User: The target is a helix-turn-helix transcriptional regulator from Bradyrhizobium: MIDGGALDDASVAALADRLGVSSRHLARLFERYVGASPQQVAKTRRVQRAKRLLDETTEPLAQIAYRAGFGSVRQFNAAFRELYGRSPSSIRHRLKVFA
The starting binder is an antibody Fv: VH: QVQLVQSGAEVKKPGASVKVSCKASGYTFTDHFLHWVRQAPGQGLEWVGWIDPDSGAHFYAQKFRGRVTMTRDTSISTAYMELSRLRSDDTAVYYCARLAIGDDPDDPGYWGRGTLVTVSS VL: QAVLTQPPSVSGAPGQRVTISCTGSSSNGGVSEYVHWYQQLPGTAPKLLIYGDSNRPSGVPDRFSGSKSGTSASLAITGLQAEDEADYYCQSHDTDSAREVFGGGTQLTVL

In silico complex, binder last:
Amino acid sequence: MIDGGALDDASVAALADRLGVSSRHLARLFERYVGASPQQVAKTRRVQRAKRLLDETTEPLAQIAYRAGFGSVRQFNAAFRELYGRSPSSIRHRLKVFA
Amino acid sequence: QVQLVQSGAEVKKPGASVKVSCKASGYTFTDHFLHWVRQAPGQGLEWVGWIDPDSGAHFYAQKFRGRVTMTRDTSISTAYMELSRLRSDDTAVYYCARLAIGDDPDDPGYWGRGTLVTVSS
Amino acid sequence: QAVLTQPPSVSGAPGQRVTISCTGSSSNGGVSEYVHWYQQLPGTAPKLLIYGDSNRPSGVPDRFSGSKSGTSASLAITGLQAEDEADYYCQSHDTDSAREVFGGGTQLTVL
Repeated sequence: MIDGGALDDASVAALADRLGVSSRHLARLFERYVGASPQQVAKTRRVQRAKRLLDETTEPLAQIAYRAGFGSVRQFNAAFRELYGRSPSSIRHRLKVFA
Repeated sequence: QVQLVQSGAEVKKPGASVKVSCKASGYTFTDHFLHWVRQAPGQGLEWVGWIDPDSGAHFYAQKFRGRVTMTRDTSISTAYMELSRLRSDDTAVYYCARLAIGDDPDDPGYWGRGTLVTVSS
Repeated sequence: QAVLTQPPSVSGAPGQRVTISCTGSSSNGGVSEYVHWYQQLPGTAPKLLIYGDSNRPSGVPDRFSGSKSGTSASLAITGLQAEDEADYYCQSHDTDSAREVFGGGTQLTVL
């Protein structure tokens, strides 16, 4: 039930309806048992998708940020640092770069 | 207050090029992608591409690759879209925009007023 | 390649409720990403009505609301008014092809 972008507001409402609870109650359950809101989990999923793109491609950082669903490289860097503790570019410098 | 001020209307002949400008104010120009979207008369919205004003990186919709060039001048907070080898079906209003992406309230979909480009023989 | 499908037109009488659907067709980039909604009055630039599926920017009346379920998103307009007569577009991000996708637009007529 929880994959990729499935935790946006509409997906949260659909999940809440399936479970017989309000969307607000479901958000409280996420924070209580997962330690993060559904929106925070969705943001984490976008950053994890970006990490896979960093590992698997040589695309410019701006394109990776955009593909992952961020509106700017600065938003991407902030979210990425929040999750991984360092910048996307530092990850790429540590890994071997193809061609 | 965020504003995207576009250059004036253009009339061009087939085969020519046009360069539309978009001057940003009210925010840090390099902090947000800037998109170009066009609308032919009586038609829907068609995404052309984006530029990252910080790095100059860009990405174009496949339909426009080879004909469109997006650039910027950060010293005057201005983005440009140039479309070459114009044909009559390029007649449209061209918008620059900060499109809504994700659920971030800081990206609330600001649009320029548009630039009409008319291509006629 | 993602496609967002909207009905070409909807209509309603003043005071009624109308909905406009936006349905994705791609398993990788349909409406699984956030959906945004724009209103375009005749002769004007589009204006954001709803972002991130259901959020209203400041200044948008609460009679406009958005929702999403599965691969389908919906814009609802309650208390329909004559000035709501406009074109409405959905937009979503396609992560696999690195592009924005707009629906074809829906012409709302207020009877």
Where do they meet?

Expert: All structures and outcomes here are computed predictions, and none is an experimental measurement. Numbering runs sequentially along each chain. The site centers on a target helix bearing A62, Q63, Y66 and R67, the loop from G69 to S72, and the start of the next helix. Heavy F33, H35 and W50 and light H93 and E100 surround target Y66. Heavy I101 lies along the loop, and heavy D31 forms a salt bridge with target R74.

User: With that design as the template, what does heavy F33S/D103N with light Y34W do?

Expert: It is predicted to be severely damaging. Heavy F33 spans target A62, Y66 and G71 through V73, with a main-chain hydrogen bond to G71, whereas heavy D103 and light Y34 only graze the target. The candidate has no reliable pose. Losing the aromatic ring is a plausible cause, though no change is isolated.

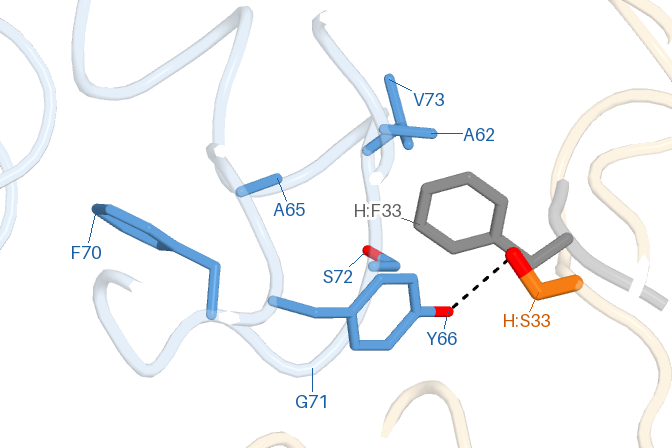
Heavy F33S, with the old side chain gray, the new one orange, and target residues including A62, Y66 and G71 blue. The close-ups each come from a single predicted structure, whose polar contacts are dashed; the discussion ignores those that don't recur across predictions.

User: And light E100G?

Expert: The modelled interface improves, and this becomes the template. The glutamate lies against target Y66 and hydrogen-bonds to it, while glycine hardly reaches it, and the pose shifts. Possibly the side chain crowds the tyrosine, and removing it lets the antibody settle better despite the lost bonds.

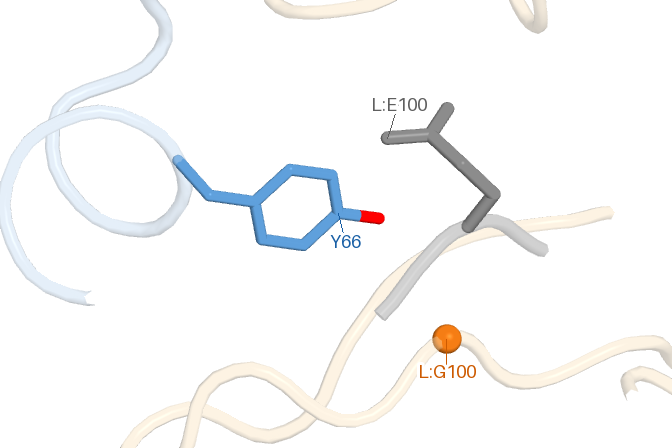
Light E100G beside target Y66.

User: What about light D53N/D96N?

Expert: The pair is predicted to be beneficial and is carried forward. Light N53 rests on target A10, where the aspartate has no stable contact. Light 96 still brushes target R67 but no longer E59, and light H93 gains a hydrogen bond to the backbone of target Y66. Shedding negative charge near acidic target residues may help, but neither change can take the credit alone.

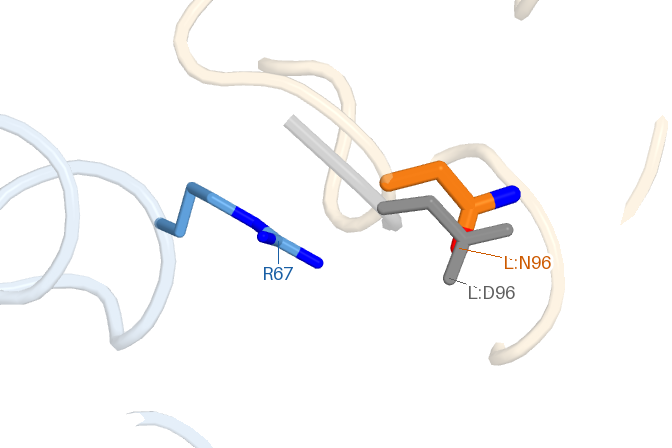
Light D96N near target R67, with the old binder laid onto the new pose.

User: How does heavy W50N/I101V with light G100V fare?

Expert: The calculation strongly disfavors it. In the template, heavy W50 covers target A62, Q63 and Y66, and heavy I101 meets target Y66, G69 and F70. Both shrink, while light 100 gains bulk beside that same tyrosine. No dependable pose emerges, so contacts cannot apportion the damage.

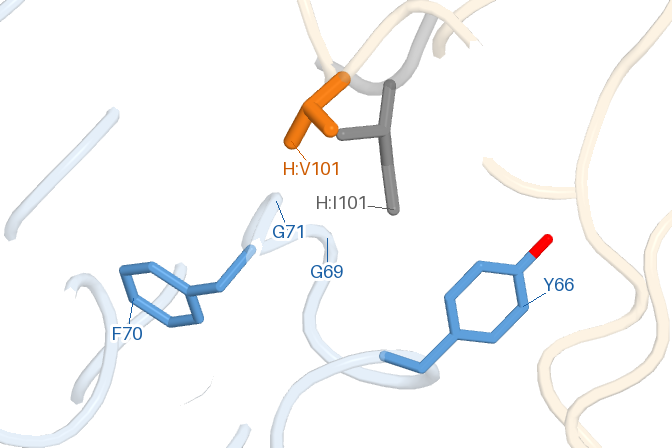
Heavy I101V laid onto the earlier pose, with target Y66, G69, F70 and G71.

User: And light G100V alone?

Expert: The modelled interface deteriorates sharply. Valine presses on target Y66, and light H93 loses its packing against target R67, although light Y34 gains a hydrogen bond to target D8. Glutamate and valine both touch the tyrosine more than glycine does, and both fare worse, suggesting little room for a side chain.

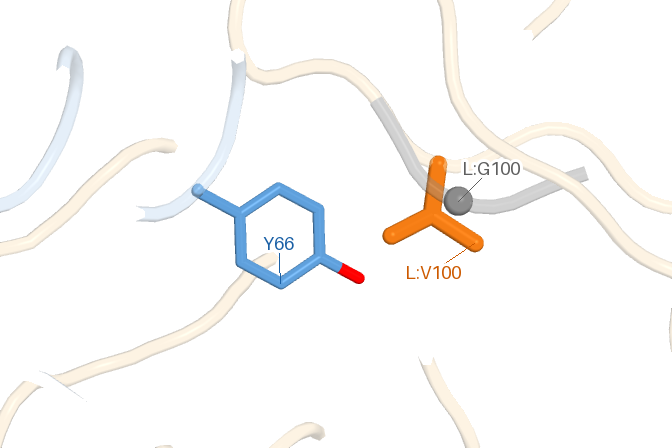
Light G100V beside target Y66.

User: What happens with heavy I101W?

Expert: It is predicted to be deleterious. Tryptophan keeps the isoleucine's contacts, reaches target G71 and hydrogen-bonds to the backbone of target G69 and F70. Light G100 also gains a bond to target Y66. However, heavy D103 loses its salt bridge with target R46, and light H93 loses bonds to the backbone of target Y66 and R67. The large ring seems to win local contacts at the expense of others.

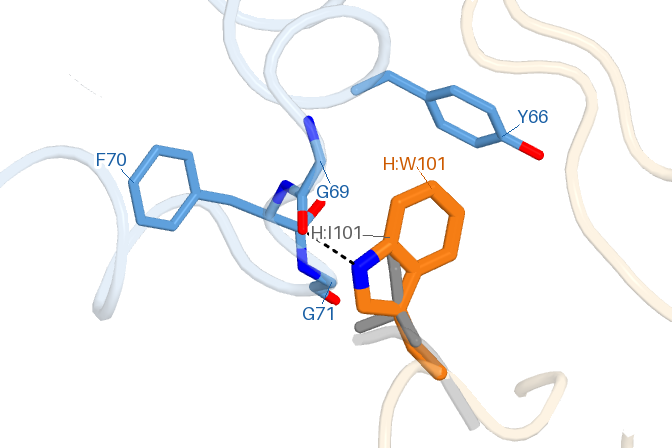
Heavy I101W with target Y66, G69, F70 and G71.

User: How about heavy H35M with light N55E/T95E?

Expert: This candidate is heavily disfavored by the calculation. Heavy 35 still touches target Y66, light 95 keeps its backbone bond to target R67, and light 55 stays out of contact. Light A98 gains contact with target Y66, but light H93 loses a bond to that residue's backbone, and heavy D52 parts from target V73. These modest differences do not explain so large a drop.

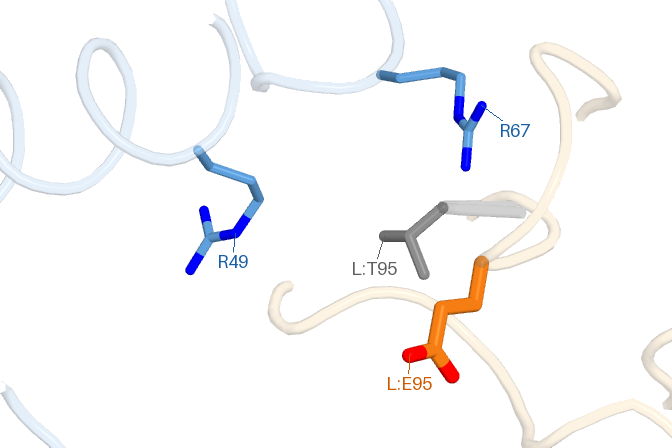
Light T95E with target R49 and R67.

User: What of heavy F33N/D103K with light Y34N?

Expert: It is predicted to be highly deleterious, and no pose can be trusted. Heavy 33 gives up the ring lying on target Y66 and the loop, and light 34 loses a more peripheral ring. Lysine puts a positive charge where heavy D103 pairs with target R46. Lost packing and repulsion could both contribute.

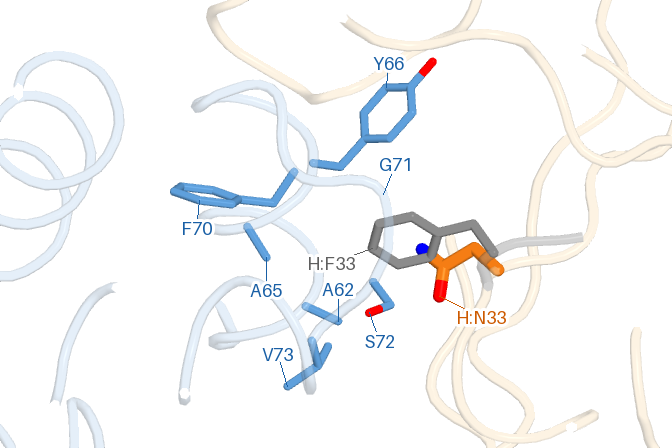
Heavy F33N laid onto the earlier pose, with target residues including Y66, G71 and V73.

User: And heavy G102I with light S92D/N96G?

Expert: The modelled interface deteriorates. In a shifted pose, heavy I102 meets target R49 and G69, and light Y34 also reaches R49. Meanwhile heavy I101 leaves target Y66 and F70, and light H93 loses its bond to the backbone of target R67. Light 92 loses a faint contact, and light 96 remains marginal. Central contacts appear to be traded for outer ones, with no single change clearly responsible.

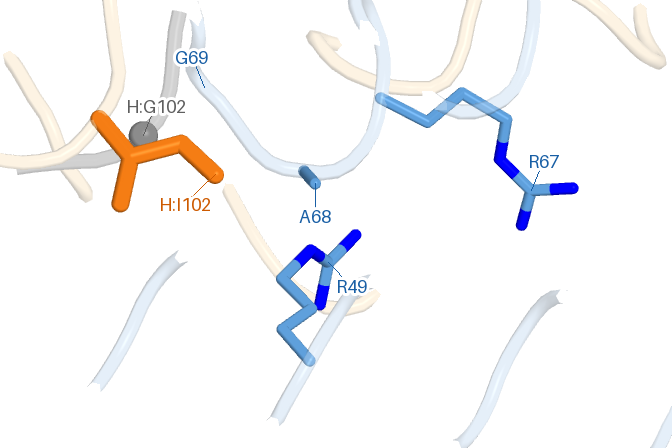
Heavy G102I near target R49 and G69, with the old binder laid onto the new pose.

User: What does heavy D52I do?

Expert: It is predicted to be neutral, so the template stays. Either side chain sits against target V73. Heavy D31 gains a main-chain bond with that valine while heavy F33 loses contact with target S72, perhaps an even exchange.

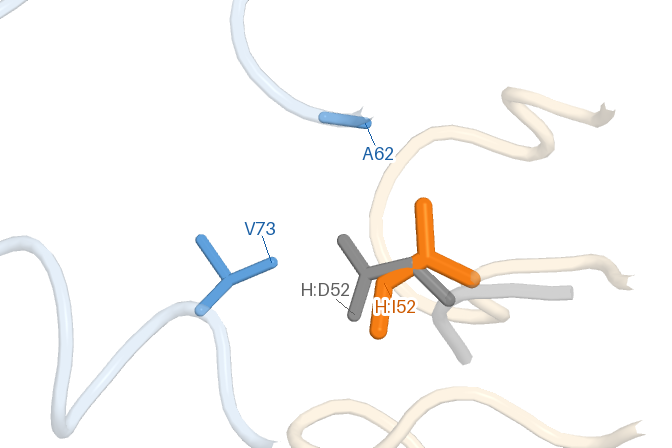
Heavy D52I with target A62 and V73.

User: How about heavy D103G/G109S with light G30R?

Expert: These changes are predicted to be tolerated, without gain, and are not kept. Glycine at heavy 103 drops the salt bridge with target R46, and the other positions make no lasting contact before or after. That bridge therefore looks dispensable, unless the accompanying changes compensate.

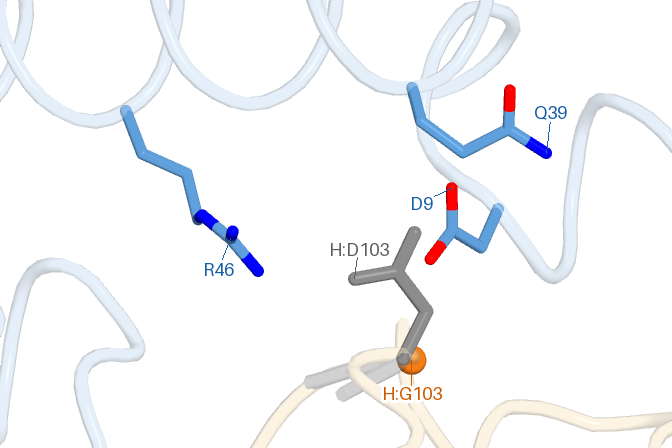
Heavy D103G with target D9, Q39 and R46.

User: And heavy D52L/G102N with light N53T?

Expert: The combination is predicted to be advantageous and becomes the template. Where glycine only skims target G69, heavy N102 hydrogen-bonds to its backbone and lies against target R46. Heavy L52 and light T53 retain the contacts with target V73 and A10, respectively. Heavy D31 moves its backbone bond from target S72 to V73, and heavy F33 loses touch with both. An amide suits exposed loop backbone, so the asparagine is a plausible contributor, but it is not tested alone.

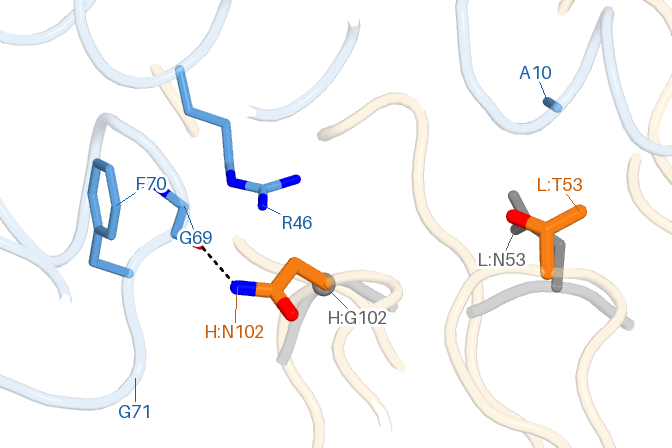
Heavy G102N and light N53T with target residues including A10, R46 and G69.

User: What about heavy H32F?

Expert: The modelled interface holds level, and the template is unchanged. Histidine grazes target G71 and S72, while phenylalanine makes fuller contact with S72. A small polar serine probably offers a hydrophobic ring little reward.

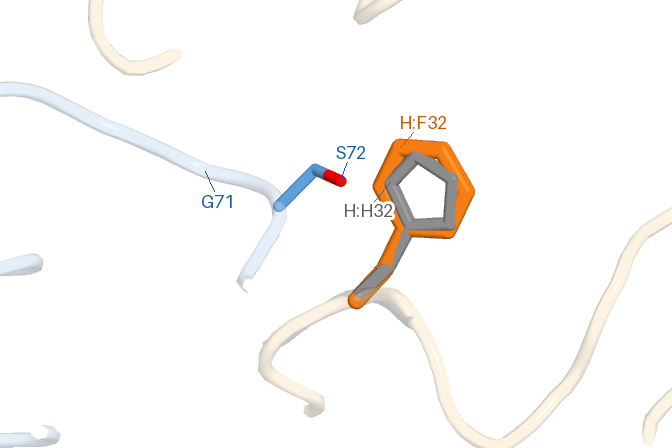
Heavy H32F beside target G71 and S72.

User: And light N96K?

Expert: This is predicted to be neutral and is not adopted. Both residues only brush target R67, so the lysine can presumably keep its charge away from the arginine.

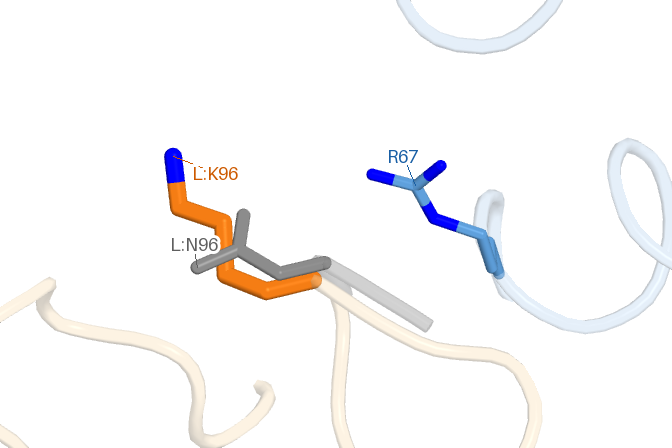
Light N96K near target R67.

User: How does heavy F33T/I101Y with light S97R fare?

Expert: It is strongly disfavored by the calculation, which finds no convincing pose. Heavy 33 shrinks and heavy 101 grows where both normally meet target Y66 and the loop, and light 97 gains a positive charge near target R67. The tyrosine may crowd the site as tryptophan seems to, but any of these changes could contribute.

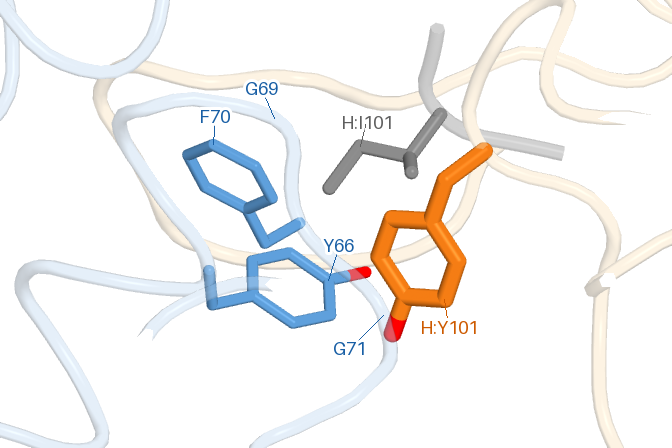
Heavy I101Y with target Y66, G69, F70 and G71.

User: What about heavy F33Q with light S97W/R99W?

Expert: This candidate is predicted to be very damaging, and its placement is uncertain. Polar glutamine replaces the ring covering target A62, Y66 and G71. Bulky tryptophans replace light-chain residues that scarcely reach target R67 and Y66. Lost packing, crowding or both may be responsible.

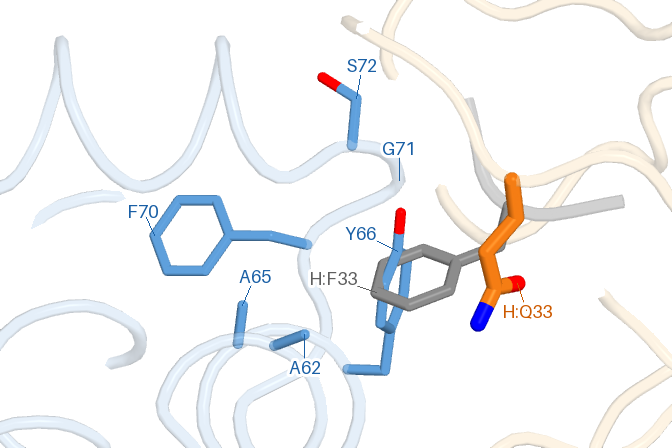
Heavy F33Q with target residues including A62, Y66 and G71.

User: Which design ranks highest overall?

Expert: It carries heavy D52L/G102N and light D53T/D96N/E100G relative to the start, and the calculation greatly favors it over that design, with a confidently modelled interface. Its sequence is: VH: QVQLVQSGAEVKKPGASVKVSCKASGYTFTDHFLHWVRQAPGQGLEWVGWILPDSGAHFYAQKFRGRVTMTRDTSISTAYMELSRLRSDDTAVYYCARLAINDDPDDPGYWGRGTLVTVSS VL: QAVLTQPPSVSGAPGQRVTISCTGSSSNGGVSEYVHWYQQLPGTAPKLLIYGTSNRPSGVPDRFSGSKSGTSASLAITGLQAEDEADYYCQSHDTNSARGVFGGGTQLTVL

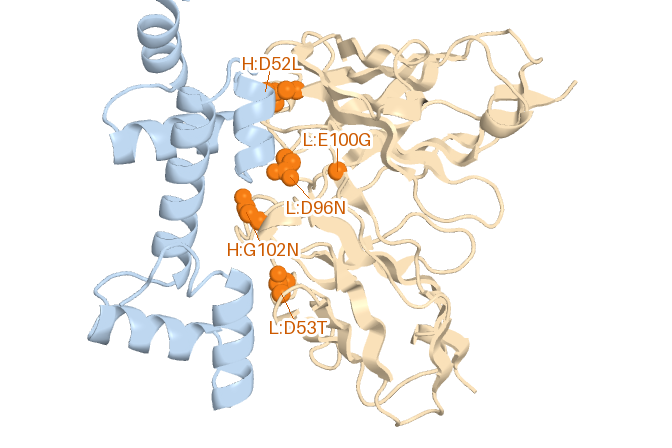
The final complex, with the target pale blue, the binder pale orange, and side chains that differ from the start as orange spheres.

User: What does this target want from a binder?

Expert: The predictions favor a largely aromatic pocket around target Y66, built from heavy F33, H35 and W50 and light H93, with glycine leaving room at light 100. Along the target loop, isoleucine at heavy 101 is preferred to tryptophan. Heavy D31, F33, N102 and D107 and light H93 hydrogen-bond to the target's backbone, while heavy D31 and light E33 offer acidic partners to target R74 and R49, respectively.

Uncharged polar residues at light 53 and 96 and heavy 102 appear in favored candidates, though only in combinations. Heavy 32 and 52 and light 96 each tolerate a single substitution. The predictions argue against filling light 100 or adding bulk that costs light H93 its contacts. They also support keeping heavy F33, since every candidate replacing it fares far worse, albeit always alongside other changes.